User: The target is the FAS1 domain-containing protein from Rotaria sordida: MLTTLDLHHNQIGAAGTQHLADVLRNNATLTTLSLSNNSIGDAGAQHLAAALRNNTTLTTLNVQSNQIRDAGTEHLADVLRNNKTLTILNLSNNLITDTGAQHLADALRNNTTLTTLTLSNNSIEDAGAQYLADALRNNSVILILRSYLHIHLL
The starting minibinder is: MSESILRALGVSKDDLVFYKEYENGAIVRIFKTEDGIVIIVESEEILAILRIPREELEDKLRNISEYAIIFKTNFGLPDSVEEELREALEKLL

In silico complex, binder last:
Amino acid sequence: MLTTLDLHHNQIGAAGTQHLADVLRNNATLTTLSLSNNSIGDAGAQHLAAALRNNTTLTTLNVQSNQIRDAGTEHLADVLRNNKTLTILNLSNNLITDTGAQHLADALRNNTTLTTLTLSNNSIEDAGAQYLADALRNNSVILILRSYLHIHLL
Amino acid sequence: MSESILRALGVSKDDLVFYKEYENGAIVRIFKTEDGIVIIVESEEILAILRIPREELEDKLRNISEYAIIFKTNFGLPDSVEEELREALEKLL
């Protein structure tokens, strides 16, 4: 029984992601999906979000390094508002700005099931980090961000 | 650490109750306020933040292994970090 699907580094774009979303809608055994290092983009994020709206088995989604911008992030944030199964979402190394961070923060305020949100290596500045930190007042999500201390900018 | 992030989390430097720097340079800080606990783990590249409301502390302490695994994996911390976190948090109950 397949519970983990790792499609790391496979040049998957929006169309390939649509196929995977179709599989995800009809699959009741998959708990972990990694699509890291592909080319999913905002359209791919939208396809995944639509599939996850009603999926009750996936707990871990890794879409690290997929050129997802704020629009794609908003689609995934909409999932967090209503999905009660996803616990780990990795969005690191994408193209998310403070606007995308705000969408995620707004969704986190009402989410009680996510345990880890990874957002390192994006374009999130102080304002975006503050939105996310403020959203943590009402939940216990581990939030992973870029370090601010300038210790290692060289 | 940015003071604006500490302010957004509702903690100040005076709330710090645990500090440890590991050999690889990663730092674990735990802050306690009237509202709960904030754990911040930081390395050269990334920062992790976990807030535990006061009313959830006992519950989350029973699951500390899950948090410890995430911190160990992302920050290269030793296996001892789980017990160190457990001991520090038990003192705050």

Advisor: Every structure and binding outcome here is predicted rather than measured.

User: How is the thermodynamic favourability of binding affected by changing the binder's serine 43 to tyrosine, leucine 50 to alanine and arginine 51 to aspartate?

Advisor: It is predicted to fall sharply. Originally, loop residue Ser43 grazes target Ser147, while in strand 4, Leu50 rests against target Ser140 and Ile142, and Arg51 against target Leu136 and Arg137. The variant has no reliable placement, so lost packing and repulsion from Arg137 are only possible explanations.

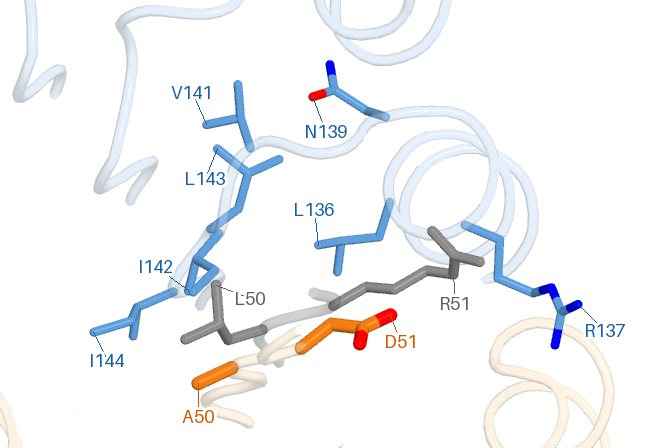
Leucine 50 to alanine and arginine 51 to aspartate near target Arg137 and Ile142, with old side chains gray, new ones orange and target residues blue. Each close-up shows one of several predicted models, with close polar atoms joined by dashes; only those that persist from model to model count as bonds in the text.

User: Could isoleucine 46 to alanine with leucine 47 to phenylalanine weaken the interaction?

Advisor: Yes, weaker binding is predicted. In strand 4, Phe47 keeps the backbone hydrogen bond to target Leu145 and adds packing there and on target Leu153. However, Ala46 gives up packing on target Ile144, and binder Ile49 on target Leu143, which may outweigh those gains.

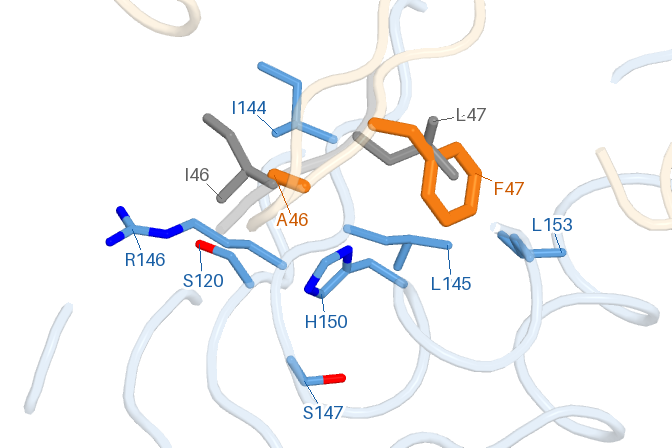
Isoleucine 46 to alanine and leucine 47 to phenylalanine beside target Ile144, Leu145 and Leu153.

User: Does isoleucine 46 to arginine with alanine 48 to isoleucine improve binding?

Advisor: No, it is a large predicted regression, with no dependable complex. Both original strand residues lie by target Ile144, whose hydrophobic surroundings may tolerate added charge and bulk poorly.

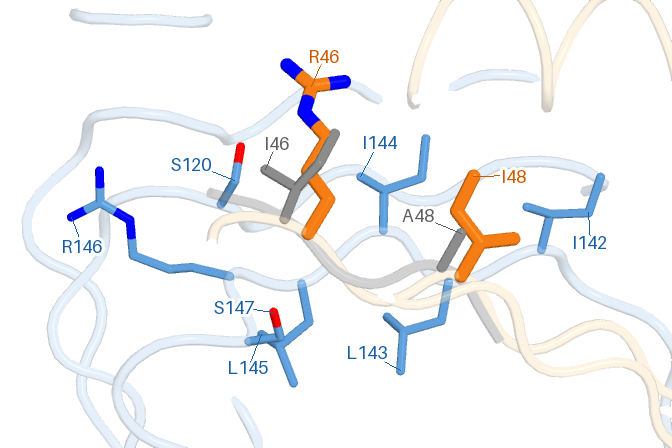
Isoleucine 46 to arginine and alanine 48 to isoleucine along target Ile142 through Ser147.

User: Describe binding with arginine 51 to glutamate and tyrosine 67 to phenylalanine, compared with the running best.

Advisor: It is predicted to be far weaker, and the binder's placement becomes uncertain. Tyr67, in helix 2, originally contacts target Ile142. Phenylalanine keeps that ring, making the charge reversal beside target Leu136 and Arg137 the likelier cause.

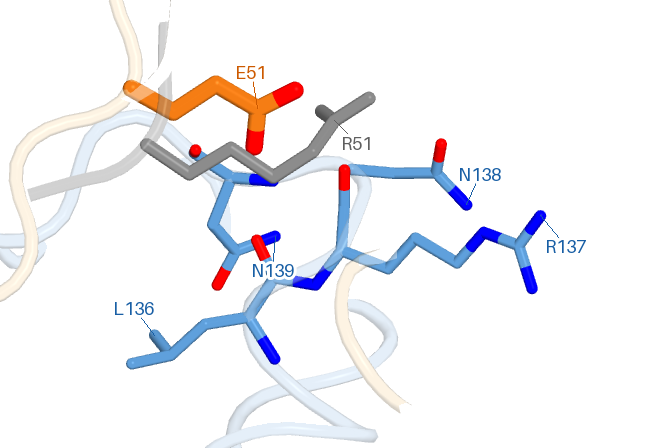
Arginine 51 to glutamate beside target Leu136 and Arg137.

User: How do glutamate 44 to glycine and leucine 50 to alanine affect the favourability of binding?

Advisor: It goes down in the prediction. Loop position 44 only brushes target Ser147 either way. Ala50 still reaches target Ile142 but no longer Ser140, and binder Ile46 loses its packing on target Ile144, suggesting a looser fit along the strand.

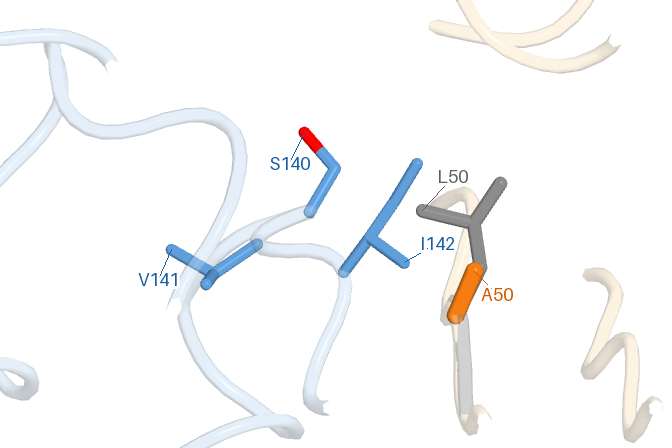
Leucine 50 to alanine beside target Ser140, Val141 and Ile142.

User: Could alanine 8 to glutamate, isoleucine 49 to glutamate and leucine 92 to isoleucine weaken the interaction?

Advisor: Yes, severe weakening is predicted, without a credible bound arrangement. Beforehand, Ala8 in helix 1 meets target Ala133, Ile49 in strand 4 meets target Leu136 and Leu143, and Leu92 in helix 3 has no lasting contact. Burying a charge among those leucines is probably costly.

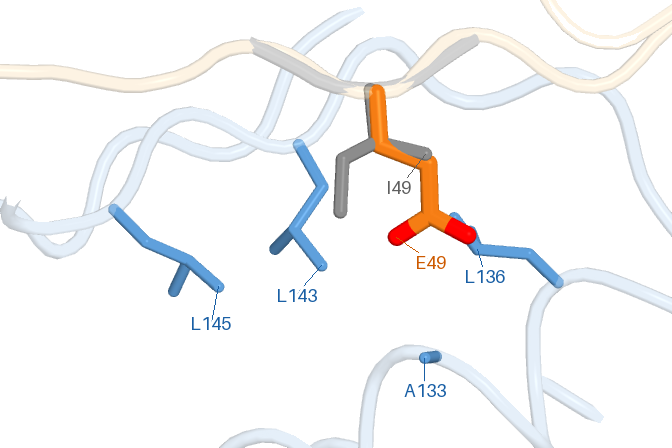
Isoleucine 49 to glutamate, overlaid on the earlier design's pose, near target Leu136 and Leu143.

User: Do alanine 8 to arginine, glutamate 44 to glycine and glutamate 45 to aspartate represent an improvement?

Advisor: No, a predicted regression. Arg8 trades contacts with target Ala133 and Arg137 for a hydrogen bond to Gln130 and a salt bridge with Asp134. Both loop positions keep their contacts, but binder Ile46 and Ile49 lose packing on target Ile144 and Leu143, which the polar gains may not repay.

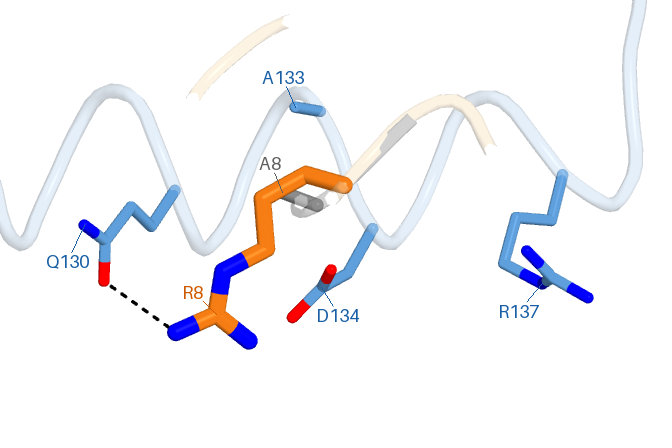
Alanine 8 to arginine near target Gln130, Ala133 and Asp134.

User: Describe how leucine 47 to isoleucine with arginine 51 to tyrosine compares with the running best.

Advisor: It is predicted to bind more tightly and becomes the running best. Ile47 keeps its backbone bond and adds packing on target Leu145 and Ser147. Tyr51 preserves the packing on target Leu136 and Arg137 and the backbone hydrogen bond to Ser140. A snugger strand or less positive charge beside Arg137 could be responsible.

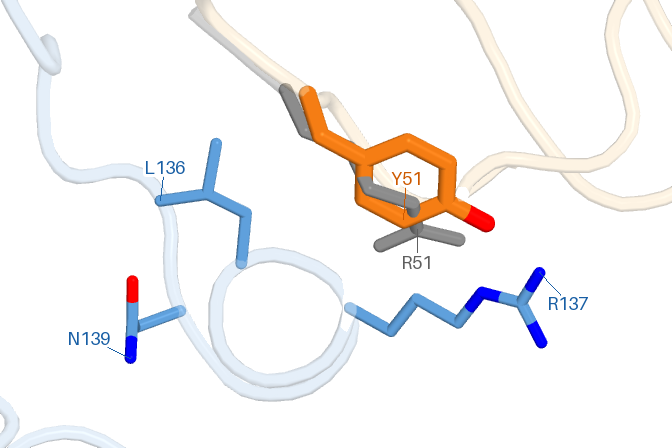
Arginine 51 to tyrosine beside target Leu136 and Arg137.

User: How does favourability respond to isoleucine 5 to leucine, glutamate 45 to tryptophan and tyrosine 51 to serine?

Advisor: It is computed to fall. Position 5 in helix 1 still skims target Ala129 and Ala133, and Trp45 retains the backbone bond to target Ser147. Ser51 gains a hydrogen bond to target Leu136's backbone but stops covering Arg137, perhaps the more valuable contact.

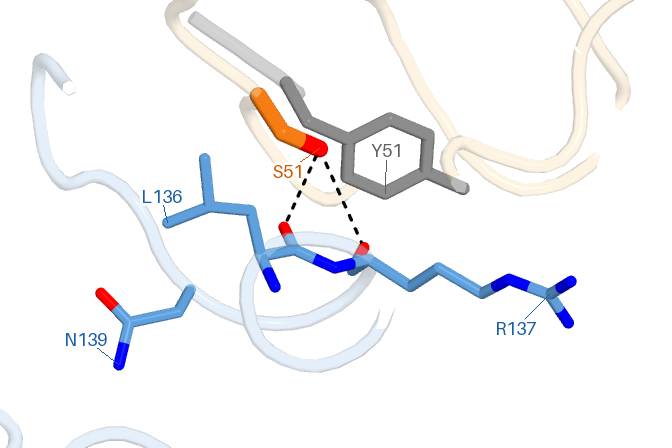
Tyrosine 51 to serine beside target Leu136 and Arg137.

User: Could isoleucine 37 to valine, serine 43 to asparagine and isoleucine 49 to leucine weaken the interaction?

Advisor: Unlikely; they are predicted to strengthen it, and all three carry forward. Position 37 in strand 3 makes no steady target contact, and Asn43 keeps a backbone hydrogen bond to target Ser147. Leu49 shifts its packing from target Leu136 to Leu143 while binder Leu9 picks up Leu136, possibly filling this hydrophobic patch better.

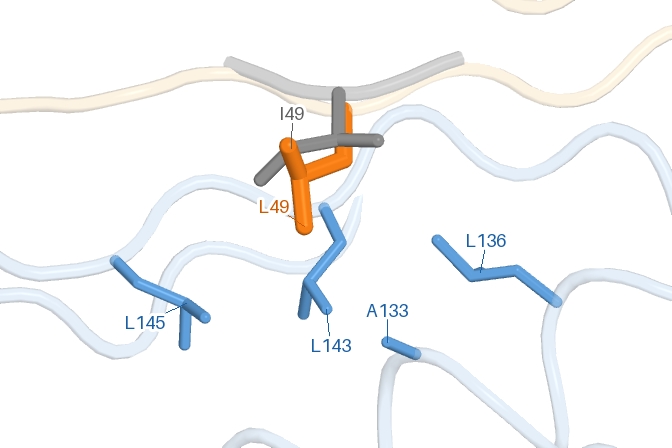
Isoleucine 49 to leucine near target Leu136 and Leu143.

User: Do glutamate 44 to glycine, isoleucine 47 to leucine and leucine 49 to glutamate improve binding?

Advisor: No, a large regression is predicted, with no trustworthy pose. In the running best, Glu44 hardly meets the target, whereas Ile47 and Leu49 lie against target Leu145 and Leu143. Charge at position 49 is again the main suspect.

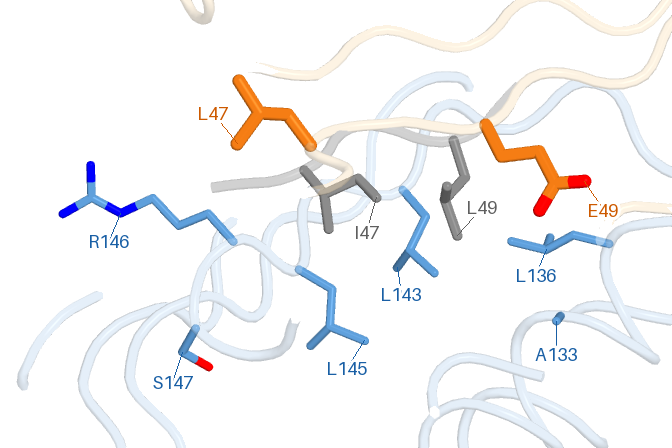
Isoleucine 47 to leucine and leucine 49 to glutamate near target Leu143 and Leu145.

User: Describe binding with serine 4 to proline, leucine 9 to phenylalanine and isoleucine 46 to valine.

Advisor: It is modelled as far weaker than the running best. Position 4 moves from grazing target Gln130 to contacting Asp126, Phe9 adds target Arg137 to Ala133 and Leu136, and Val46 retains target Ile144. These contacts do not explain the drop, though proline or the bulky ring might strain helix 1.

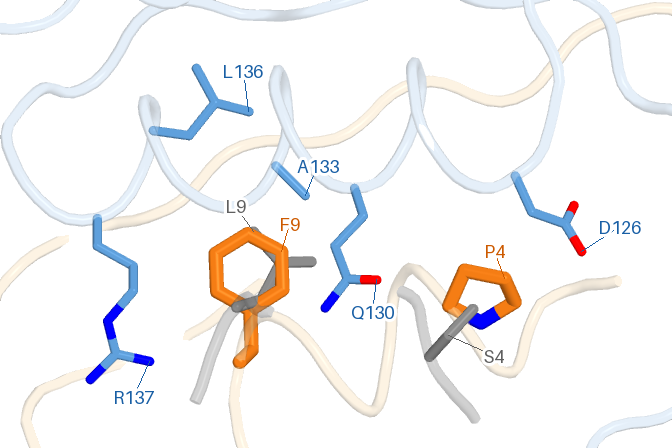
Serine 4 to proline and leucine 9 to phenylalanine near target Asp126, Ala133 and Arg137.

User: How do glutamate 45 to aspartate and leucine 49 to asparagine affect favourability?

Advisor: It drops steeply in the prediction, leaving no convincing complex. The old residues pair through their backbones with target Ser147 and Leu143. Asp45 keeps that pairing in an earlier step, which points to polar Asn49 suiting the target's leucines poorly, even without a charge.

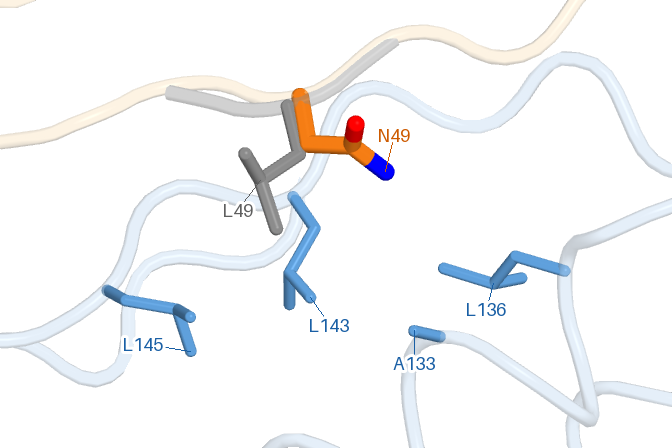
Leucine 49 to asparagine near target Leu136, Leu143 and Leu145.

User: Could methionine 1 to tryptophan with leucine 49 to tryptophan weaken the interaction?

Advisor: Yes, it is expected to weaken it greatly. The binder's first residue touches target Tyr148 only lightly either way. Trp49 keeps target Leu143 and adds Ala133 and Leu145, so the contacts offer no clear cause; the ring may be too large.

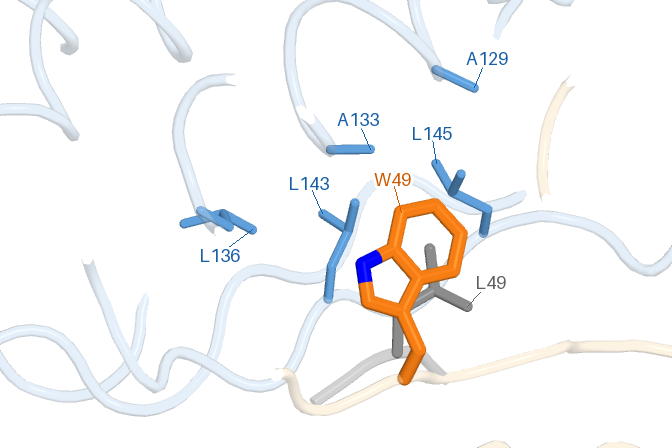
Leucine 49 to tryptophan near target Ala133, Leu143 and Leu145.

User: Is alanine 8 to tyrosine with isoleucine 47 to tyrosine an improvement?

Advisor: No, a large computed regression. Tyr8 leaves target Ala133 and Asp134 for Gln130, and Tyr47 extends beyond target Leu145 to Arg146 and Ser147. Binder Leu9 loses target Leu136, hinting that the rings disturb how helix 1 sits.

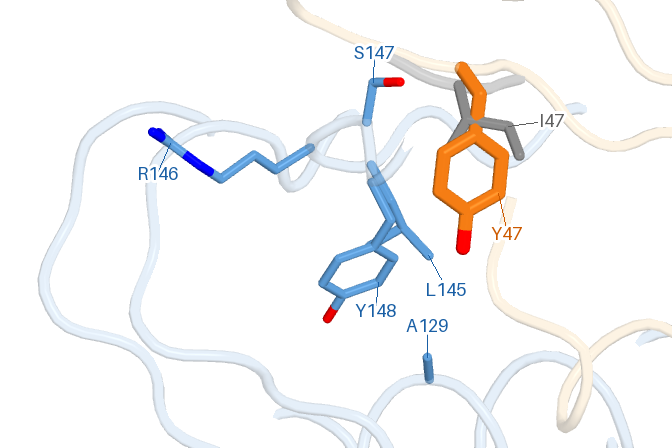
Isoleucine 47 to tyrosine beside target Leu145, Arg146 and Ser147.

User: Describe how leucine 50 to phenylalanine with isoleucine 70 to valine compares with the running best.

Advisor: Tighter binding is predicted, and both replacements are kept. Phe50 adds target Val141 to Ser140 and Ile142, while Val70 in helix 2 keeps target Ile142 but releases Thr116. The ring may cover this stretch more fully, with valine perhaps making room.

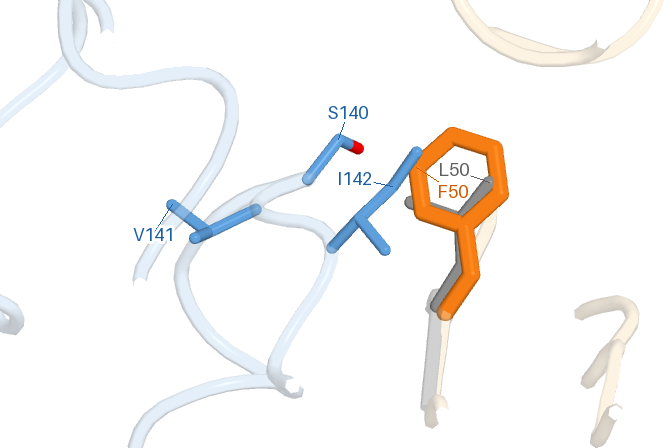
Leucine 50 to phenylalanine beside target Ser140, Val141 and Ile142.

User: Which design is best overall, and what does this target want?

Advisor: The best carries Val37, Asn43, Ile47, Leu49, Phe50, Tyr51 and Val70, and is predicted to bind far better than the start, with a confidently modelled interface: MSESILRALGVSKDDLVFYKEYENGAIVRIFKTEDGVVIIVENEEIIALFYIPREELEDKLRNISEYAIVFKTNFGLPDSVEEELREALEKLL

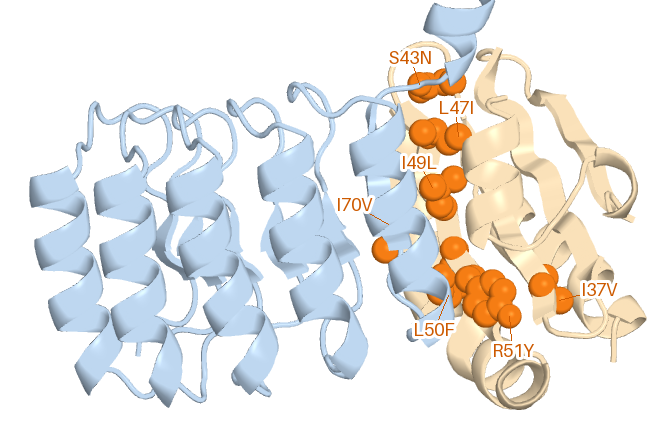
The final complex, with the target pale blue, the binder pale orange and side chains that differ from the start as orange spheres.

The predictions favor pairing with the target's strand, through backbone bonds from binder positions 45, 47 and 49 to target Ser147, Leu145 and Leu143. Around this, helix 1 covers target Ala129, Ala133 and Leu136, and helix 2 covers target Ile142 and Ile144.

On the binder, they favor medium aliphatic side chains at 46, 47 and 49, aromatic rings at 50 and 51, and a small alanine at 8 beside leucine at 9. They disfavor polar or oversized residues at 49, rings at 47, bulk at 8, acids at 51, and trimming 46, 50 or 51. Because every step combines replacements, these preferences are inferences, and extra contacts alone do not ensure better predicted binding.